Mutations in an antibody Fv against a TPP-binding domain-containing protein

The starting design is an antibody Fv that sits across strands and neighbouring loops of its target, a thiamine pyrophosphate enzyme TPP-binding domain-containing protein from a Gammaproteobacteria bacterium.

Target sequence: MAAALQGAPEYVVCVDNKGYSASLELHKIYRSVPDVDAARDGDLRVVDESGEDYLFPSRMFEAINVPKRVHSAFQRAASL

Starting design: VH: QVQLQQPGAELVKPGASVKLSCKASGYTFIYLRINWVKQRPGQGLEWIGNILPIFGTTHYNEKFKNKATLTVDTSSSTAYMQLSSLTSDDSAVYYCANLHGSRTYWGQGTLVTVSA VL: DIVMTQAAPSVPVTPGESVSISCRSSKSVPKNGRKLLFYWFLQRPGQSPQLLIYRVSRRASGVPDRFSGSGSGTAFTLRISRVEAEDVGVYYCLQRHKGQYTFGAGTKLELK

A model of the two together, with the target as the first chain:
């Protein structure tokens, strides 16, 4: 619902990693990338532990809003 | 529709560098990875690496890690690959491509000829 | 680290025949929600590669239904029923695994 109303979420928390434990760490924050085709199929495009973007069932995540300081920290870490 | 536009040819000298361009249109540039693929005459396809423009993050085939450098200019929706220290082994067609499920698009390729 | 093997470098064909092209991977392609992992391409003479199949078995837009993909794990097949002259070219499989992309060496479909 939130993704459809606001477009794709920018940040998500992994709430279920069954079958994907090598790619996703439970309760960790990940960045997502908008993907309308994936959303139609019930998937979310997420940059996982490998640093690569993949499609995962959207039910494995919960969208969150992060404070500006957290957003900036993610951007600085990606630049380094 | 989606287009990845590449110059048709580059003629360069051994030892020099060349910067190949791939201009995207028809989709949101920053959301799809741009892959680069080498094809020598009469040979198969060889993956070089890619870049995801929204984050600027790159991945390389180890074989090309010291040969190719991938960058993007998001303001012009253009991806670049610089090839350094050119030798005759670098003479090939170089494609840019999105390789993203049903959203898979190829450029026309740039023929790089390394000649004295 | 992945090796993608297309055992037949070429397959001669007469129009109207049905043929299969095989691809084997040294690393299993997971079945789960990683839908970006396995592709087939056709490269016609003088042209860029074109997408035929993604996600192992899904036909790309505009690809005739005489093309079909199948397989799982490490073994994959592209089937072409009633081959036409326009199907001549080189067929490549591709796997994405842990951020690396590996093409098979290609199988050339050529007219007898």
């Amino acid at each position: 619902m939130a993704a459809a109303l606001q477009g794709a979420p920018e940040y998500v928390v992994c709430v279920d990693n069954k079958g994907y434990s090598a790619s996703l760490e439970l309760h960790k924050i990940y960045r997502s990338v908008p993907d309308v085709d994936a959303a139609r199929d019930g998937d979310l495009r997420v940059v996982d532990e490998s640093g690569e973007d993949y499609l995962f069932p959207s039910r494995m995540f919960e969208a969150i809003n992060v404070p500006k300081r957290v957003h900036s920290a993610f951007q600085r870490a990606a630049s380094l | 529709q989606v287009q990845l536009q590449q110059p048709g040819a580059e003629l360069v000298k051994p030892g020099a560098s060349v910067k190949l361009s791939c201009k995207a249109s028809g989709y949101t540039f920053i959301y799809l990875r741009i892959n680069w693929v080498k094809q020598r005459p009469g040979q198969g396809l060889e993956w070089i690496g890619n870049i995801l423009p929204i984050f600027g993050t790159t991945h390389y085939n180890e074989k090309f890690k010291n040969k190719a450098t991938l960058t993007v200019d998001t303001s012009s929706s253009t991806a670049y690959m610089q090839l350094s220290s050119l030798t005759s082994d670098d003479s090939a067609v170089y494609y840019c491509a999105n390789l993203h499920g049903s959203r898979t698009y190829w450029g026309q390729g740039t023929l790089v000829t390394v000649s004295a | 680290d992945i090796v993608m093997t297309q055992a037949a470098p070429s397959v001669p064909v007469t129009p109207g025949e049905s043929v299969s092209i095989s691809c084997r991977s040294s690393k299993s392609v997971p079945k789960n929600g990683r839908k970006l992992l396995f592709y087939w391409f056709l490269q016609r003479p003088g042209q860029s590669p074109q997408l035929l199949i993604y996600r192992v078995s899904r036909r790309a837009s505009g690809v005739p239904d005489r093309f079909s993909g199948s397989g799982s794990g490490t073994a994959f097949t592209l089937r072409i029923s009633r081959v036409e002259a326009e199907d001549v070219g080189v067929y490549y499989c591709l796997q994405r695994h842990k951020g690396q992309y590996t093409f098979g060496a290609g199988t050339k479909l050529e007219l007898k």

Numbering is sequential along each chain. Binder residues are marked VH or VL, and unmarked residues are the target's. VH Tyr31 and VH Phe55 lie against a patch around Val33, VH Arg33 and VL Arg96 form salt bridges with Glu52, and the first VL binding loop covers Tyr54 and Leu55. All structures and binding effects here are computed, not measured.

The first variant combines VH F55Y and VH H100Q. The phenylalanine contacts Arg31, Val33 and Val47, while the histidine hydrogen-bonds to Asp35 and rests on Arg45. The variant is predicted to bind more tightly than the start and becomes the reference, the design on which further mutations are made and judged. VH Tyr55 adds a hydrogen bond to the Ser32 backbone, a plausible source of the gain, while VH Gln100 stays against Arg45.

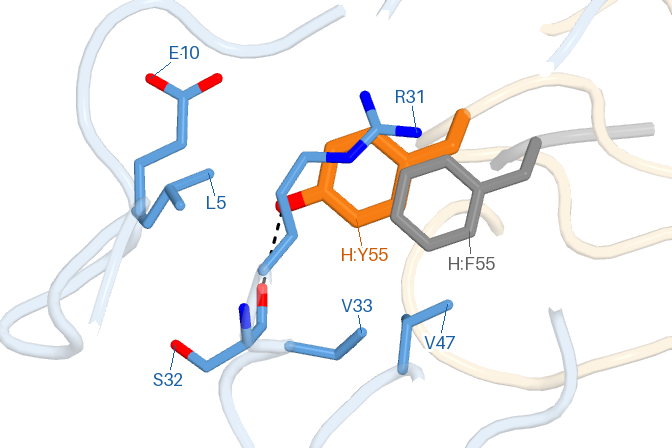
VH F55Y near Arg31, Ser32 and Val47, with the old side chain gray, the new one orange and target residues blue. The close-ups each come from a single predicted structure, whose polar contacts are dashed; a bond that most other predictions lack is treated as absent in the text.

VH Y31R replaces a ring lying against Gln6, Val33 and Pro34, and VL Y101F removes the hydroxyl from a residue hydrogen-bonded to Glu52. The model makes this likely a far poorer binder than the reference. No reliable pose emerges, so a charge on a largely nonpolar patch and a lost hydrogen bond are only possible causes.

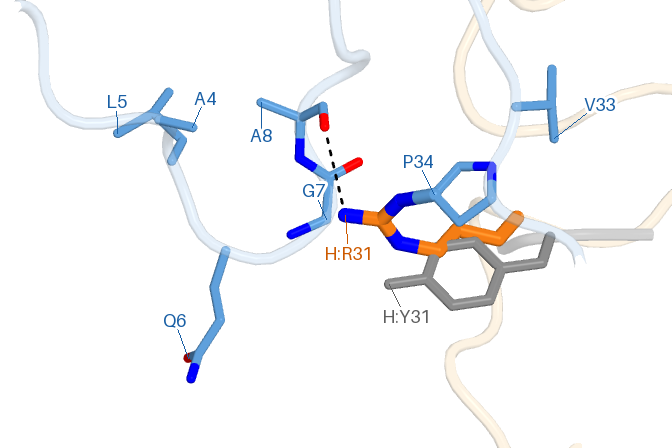
VH Y31R with Gln6, Val33 and Pro34.

VH I30M, VH Y55K and VL R34V alter, respectively, a residue without steady contact, the tyrosine at Ser32, and an arginine touching Asp48, Tyr54 and Phe56. Together they are expected to lower affinity sharply. The binder cannot be placed with confidence, but lysine beside Arg31 and the loss of a salt bridge to Asp48 could both be unfavorable.

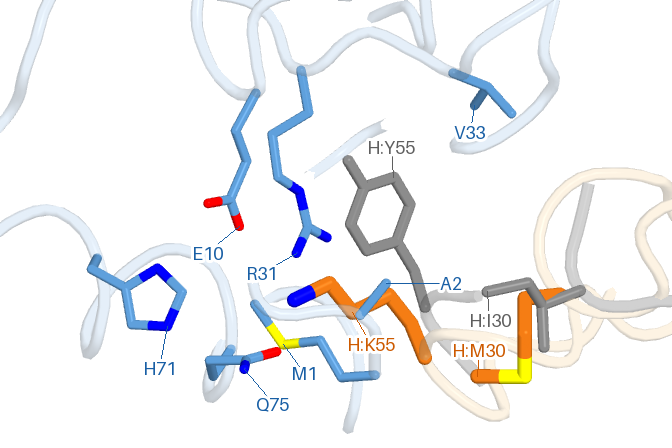
VH Y55K and VH I30M, laid onto the earlier design's pose, with Glu10, Arg31 and Val33.

The next variant carries VH Y31W at Val33 and Pro34, VH L52N at a leucine grazing Val33, Val47 and Asp53, and VL L37I at Tyr54. It is predicted to bind far less tightly than the reference. Its pose is uncertain, leaving no contacts to explain the loss.

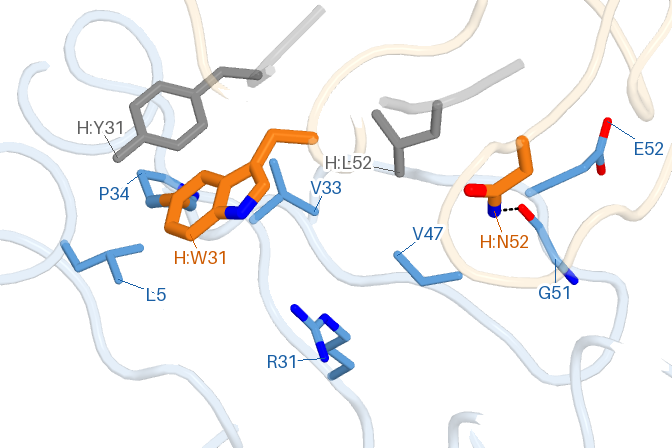
VH Y31W and VH L52N with Val33, Pro34 and Val47.

VH Y55D and VL L36R put charges in place of the ring on Arg31 and Val47 and the leucine on Leu55. The prediction points to a much poorer binder. No dependable pose is found; charged groups may be poor substitutes for these packing side chains.

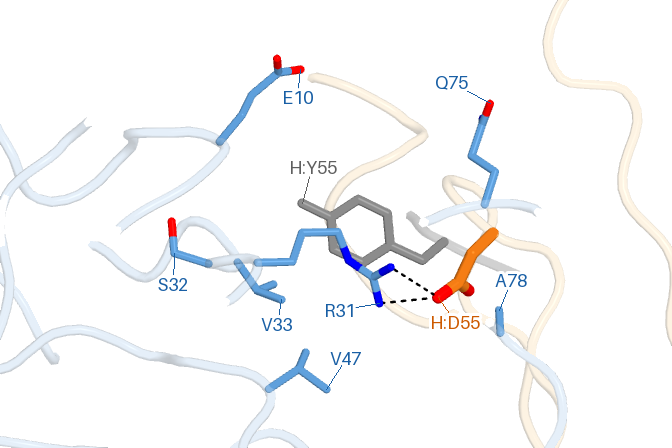
VH Y55D with Arg31, Ser32 and Val47.

VH R33W removes the arginine that bridges Glu52 and Asp53 and bonds to the Gly51 backbone, while VH L52P replaces the leucine near Val47. The pair is expected to reduce affinity greatly. The binding mode is unresolved, though lost charge pairing or a loop distorted by proline could be responsible.

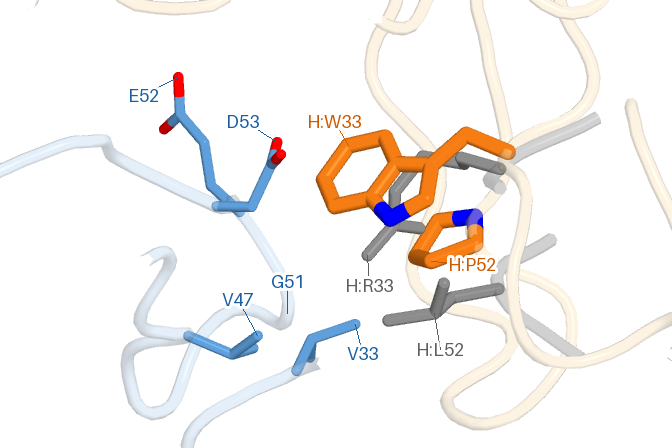
VH R33W and VH L52P with Val47, Glu52 and Asp53.

VL G33I adds a side chain where glycine only brushes Tyr20, Ser23, Leu55 and Phe56, and VL L36Q replaces the leucine on Leu55. This variant is predicted to bind more tightly and becomes the reference. VL Ile33 lies against Tyr54 and Phe56, and VL Gln36 contacts Tyr54 and Leu55 while hydrogen-bonding to the Leu55 backbone. Better coverage of this strand probably outweighs the losses, which include the packing of VL Arg34 against the same aromatic rings.

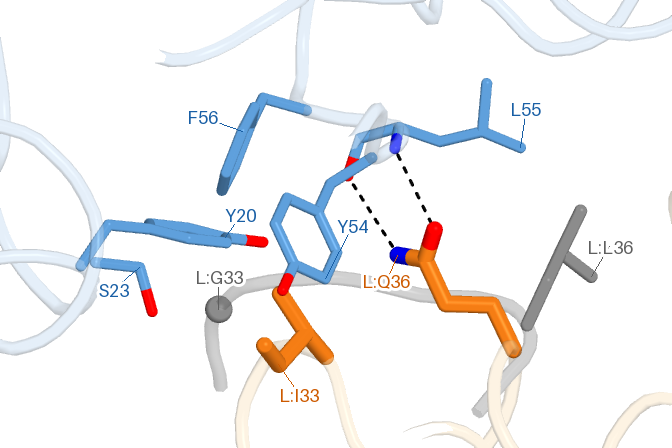
VL G33I and VL L36Q with Tyr54, Leu55 and Phe56.

VH T57I, VL N32G and VL H97Y come next. The threonine touches Gly51 and Ala78, the asparagine bonds to the Gly19 backbone and rests on Tyr20, and the histidine has no steady contact. The result is modelled as a better binder, and all three mutations are carried forward. VH Ile57 keeps the Gly51 contact, while the two VL residues only skim the target. The benefit may be indirect, since VH Arg33 regains its Glu52 salt bridge and the VH Tyr31 backbone its bond to Arg45.

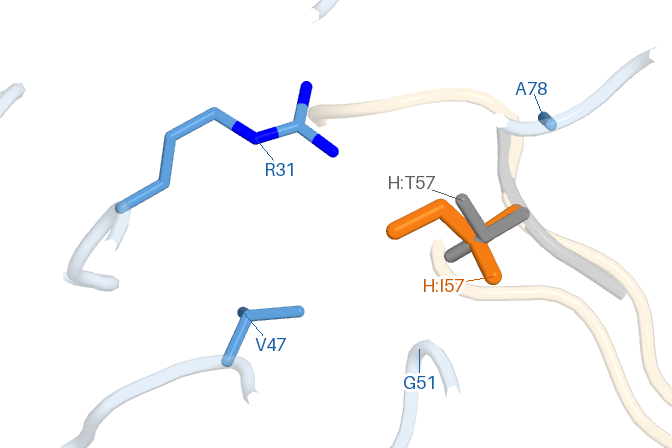
VH T57I with Gly51 and Ala78.

VH Y55S removes the ring on Arg31 and Val47, and VL G32N restores asparagine where glycine grazes Gly19 and Tyr20. These mutations are expected to lower affinity considerably. VL Asn32 recovers its earlier contacts, but VH Ser55 hardly reaches the target and VH Arg33 loses Glu52. Serine is probably too short to fill the tyrosine's site.

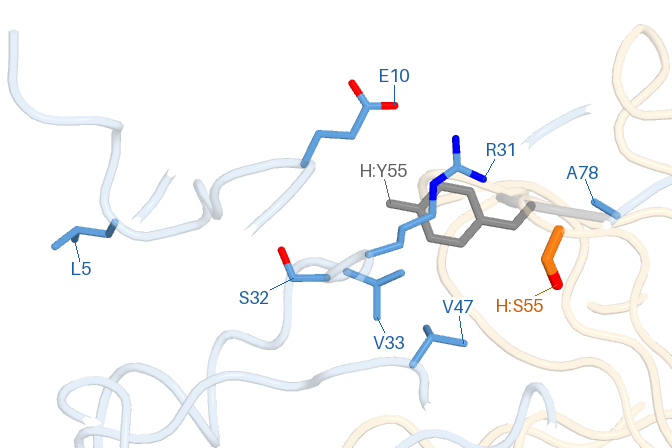
VH Y55S with Arg31, Ser32 and Val47.

VH T28V changes a residue with no steady contact, and VH Y55I replaces the tyrosine bonded to Ser32. The variant is predicted to bind much less tightly than the reference. VH Ile55 still meets Arg31 and Val47 but lacks the hydrogen bond, suggesting that nonpolar contact alone is insufficient.

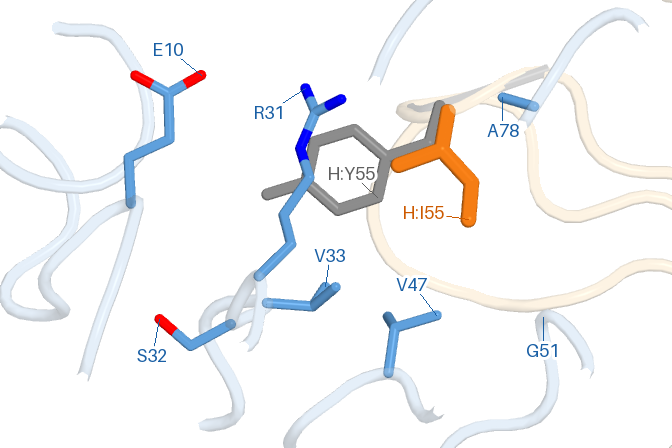
VH Y55I with Arg31, Ser32 and Val47.

VH Q100L replaces a glutamine that now hydrogen-bonds to Arg45 and Asp53, and VL G32D replaces the glycine near Gly19 and Tyr20. Predicted binding is about on par with the reference, which is retained. VH Leu100 keeps only the packing against Arg45, whereas VL Asp32 rests on Tyr20 and bonds to Ser23. Gains and losses may cancel, or neither may matter much.

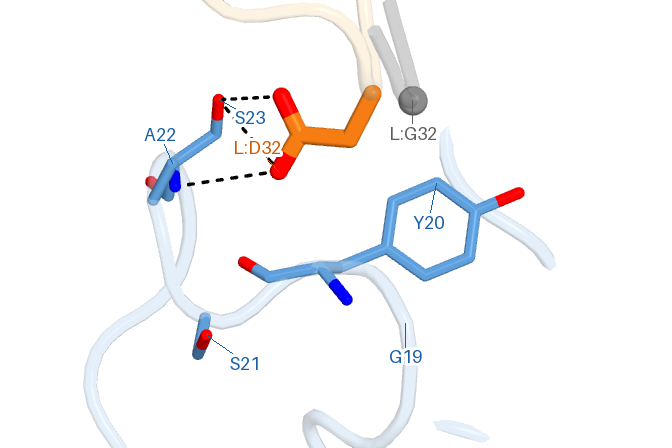
VL G32D with Gly19, Tyr20 and Ser23.

VL I33G removes the side chain on Tyr54 and Phe56, and VL Y101R replaces the tyrosine that bonds to and lies against Glu52. The pair is expected to lower affinity. VL Arg101 forms a salt bridge with Glu52, but VL Gly33 makes little contact and VL Gln36 loses its bond to the Leu55 backbone. The isoleucine may therefore help seat its loop.

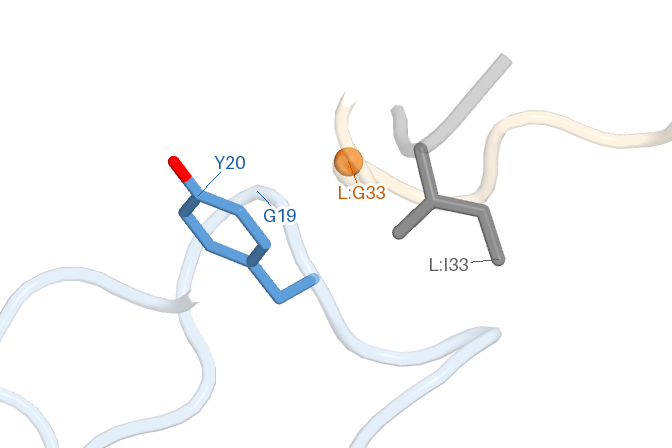
VL I33G with Gly19 and Tyr20, the old binder laid onto the new pose.

VH Y31F and VH Y55F strip the hydroxyls from the tyrosines at Pro34 and Ser32, respectively, while VH N50D changes a residue in slight contact with Glu52. This variant is predicted to bind far less tightly. Both rings still pack, but the pose shifts, the Ser32 bond disappears, and the salt bridges from VH Arg33 to Glu52 and VH Arg103 to Asp37 break. A missing hydroxyl and an added negative charge near Glu52 are both plausible causes.

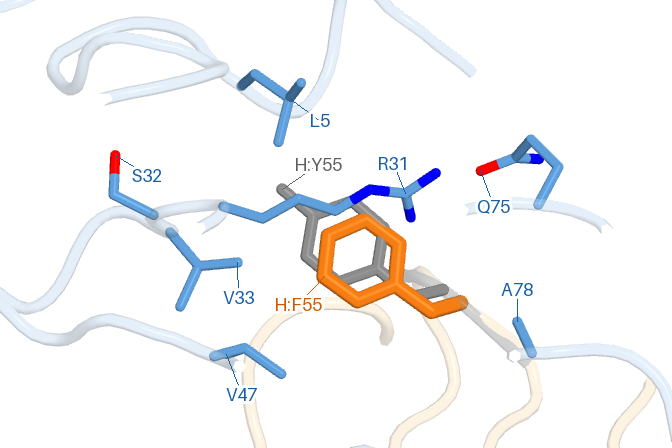
VH Y55F with Arg31, Ser32, Val47 and Ala78.

VH Y55V and VH Q100I put branched nonpolar residues in place of the tyrosine bonded to Ser32 and the glutamine bonded to Arg45 and Asp53. The computed outcome is a much poorer binder. VH Ile100 stays against Arg45, but VH Val55 only brushes Arg31 and Ala78. Given the earlier tolerance of VH Leu100, the lost tyrosine is the likelier cause.

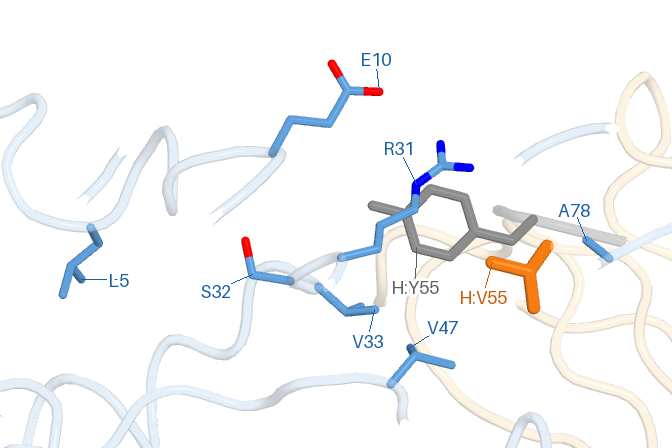
VH Y55V with Arg31, Val47 and Ala78.

VH I57V shortens the side chain on Gly51, and VH Q100H returns histidine to the position at Arg45 and Asp53. They are expected to leave affinity about intact, and the reference stands. VH Val57 touches Gly51 and Ala78, while VH His100 rests on Arg45 and bonds to Asp35. Both positions appear to accept alternatives that preserve their packing.

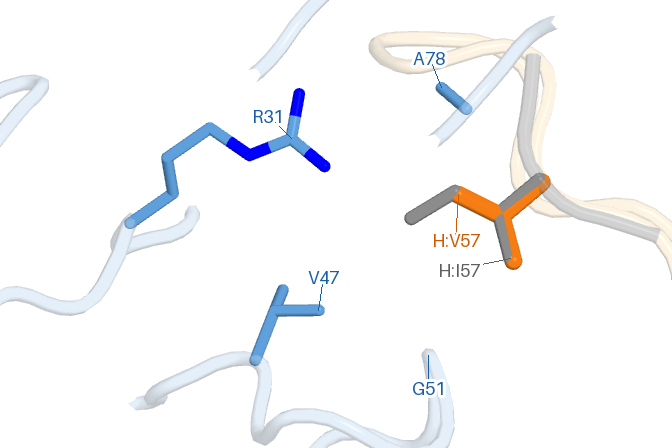
VH I57V with Gly51 and Ala78.

VL K98Q replaces a lysine that pairs with Glu49 and lies on Ser50, and VL Y101K replaces the tyrosine at Glu52. The variant is predicted to bind less tightly than the reference. VL Gln98 keeps only its backbone bond to Tyr54, and VL Lys101 forms a salt bridge with Glu52. As with arginine at that position, the new charge pair seems not to repay the contacts given up.

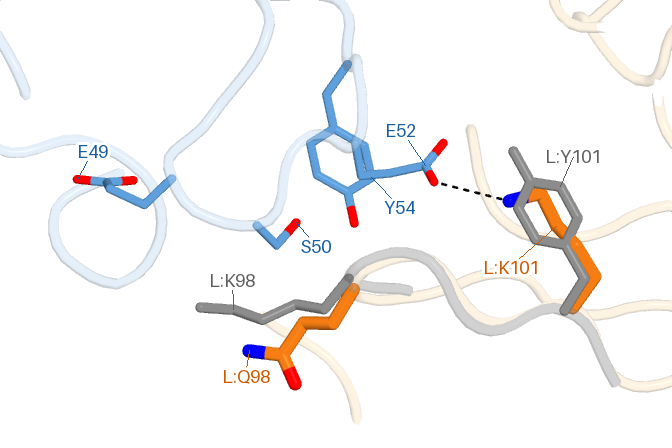
VL K98Q and VL Y101K with Glu49, Ser50, Glu52 and Tyr54.

VH Y55L changes the tyrosine at Arg31, Ser32 and Val47, and VL L37M changes the leucine on Tyr54. Modelling suggests a far poorer binder. Both new residues still pack against the target, but the Ser32 bond is gone and VL Lys98 loses Glu49 and Ser50. An aliphatic side chain again seems unable to stand in for the tyrosine.

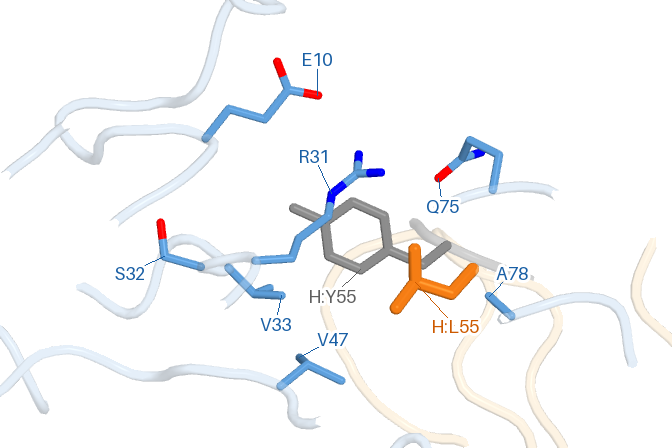
VH Y55L with Arg31, Ser32, Val47 and Ala78.

VL L37I reshapes the leucine on Tyr54, and VL R55L replaces an arginine that just reaches Leu55. The pair is expected to lower affinity steeply. Neither new residue holds a steady contact, and several VH contacts are lost too. Branching nearer the backbone may keep isoleucine from reaching Tyr54, although the arginine's contribution cannot be separated.

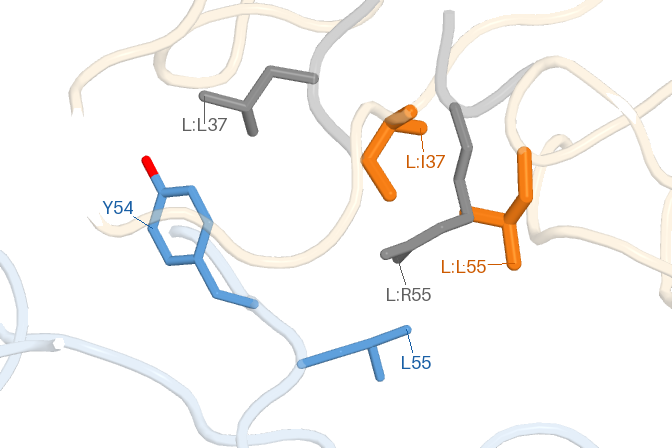
VL L37I and VL R55L with Tyr54 and Leu55.

The best design overall is the eighth variant, which carries VH F55Y, T57I and H100Q with VL N32G, G33I, L36Q and H97Y. Its interface is modelled with confidence, and it is predicted to bind far better than the start.

Final design: VH: QVQLQQPGAELVKPGASVKLSCKASGYTFIYLRINWVKQRPGQGLEWIGNILPIYGITHYNEKFKNKATLTVDTSSSTAYMQLSSLTSDDSAVYYCANLQGSRTYWGQGTLVTVSA VL: DIVMTQAAPSVPVTPGESVSISCRSSKSVPKGIRKQLFYWFLQRPGQSPQLLIYRVSRRASGVPDRFSGSGSGTAFTLRISRVEAEDVGVYYCLQRYKGQYTFGAGTKLELK

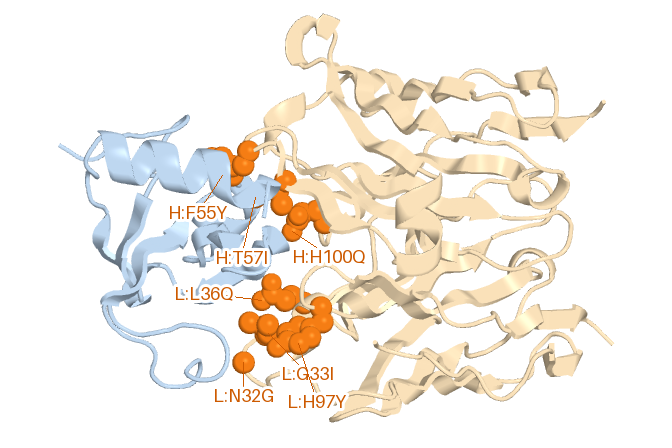
The final complex, with the target pale blue, the binder pale orange and side chains that differ from the start as orange spheres.

The predictions most consistently favor tyrosine at VH 55, with its ring against Arg31 and Val47 and a hydrogen bond to the Ser32 backbone. Every variant replacing it fares far worse, although each also carries other mutations. Nearby, the favored designs keep VH Tyr31 on Val33 and Pro34. They meet the acidic stretch of Glu49, Glu52 and Asp53 with positive charges at VH Arg33, VL Arg96 and VL Lys98, supported by neutral VL Tyr101.

Along Tyr54 to Phe56, the predictions favor nonpolar packing from VL Ile33 and VL Leu37, with the amide of VL Gln36 reaching the target backbone. VH 57, VH 100 and VL 32 appear more tolerant. The changes to avoid, as far as combined mutations can show, are replacing the interface tyrosines, removing the positive charges that face the acidic stretch, and shrinking or reshaping the side chains that cover Tyr54.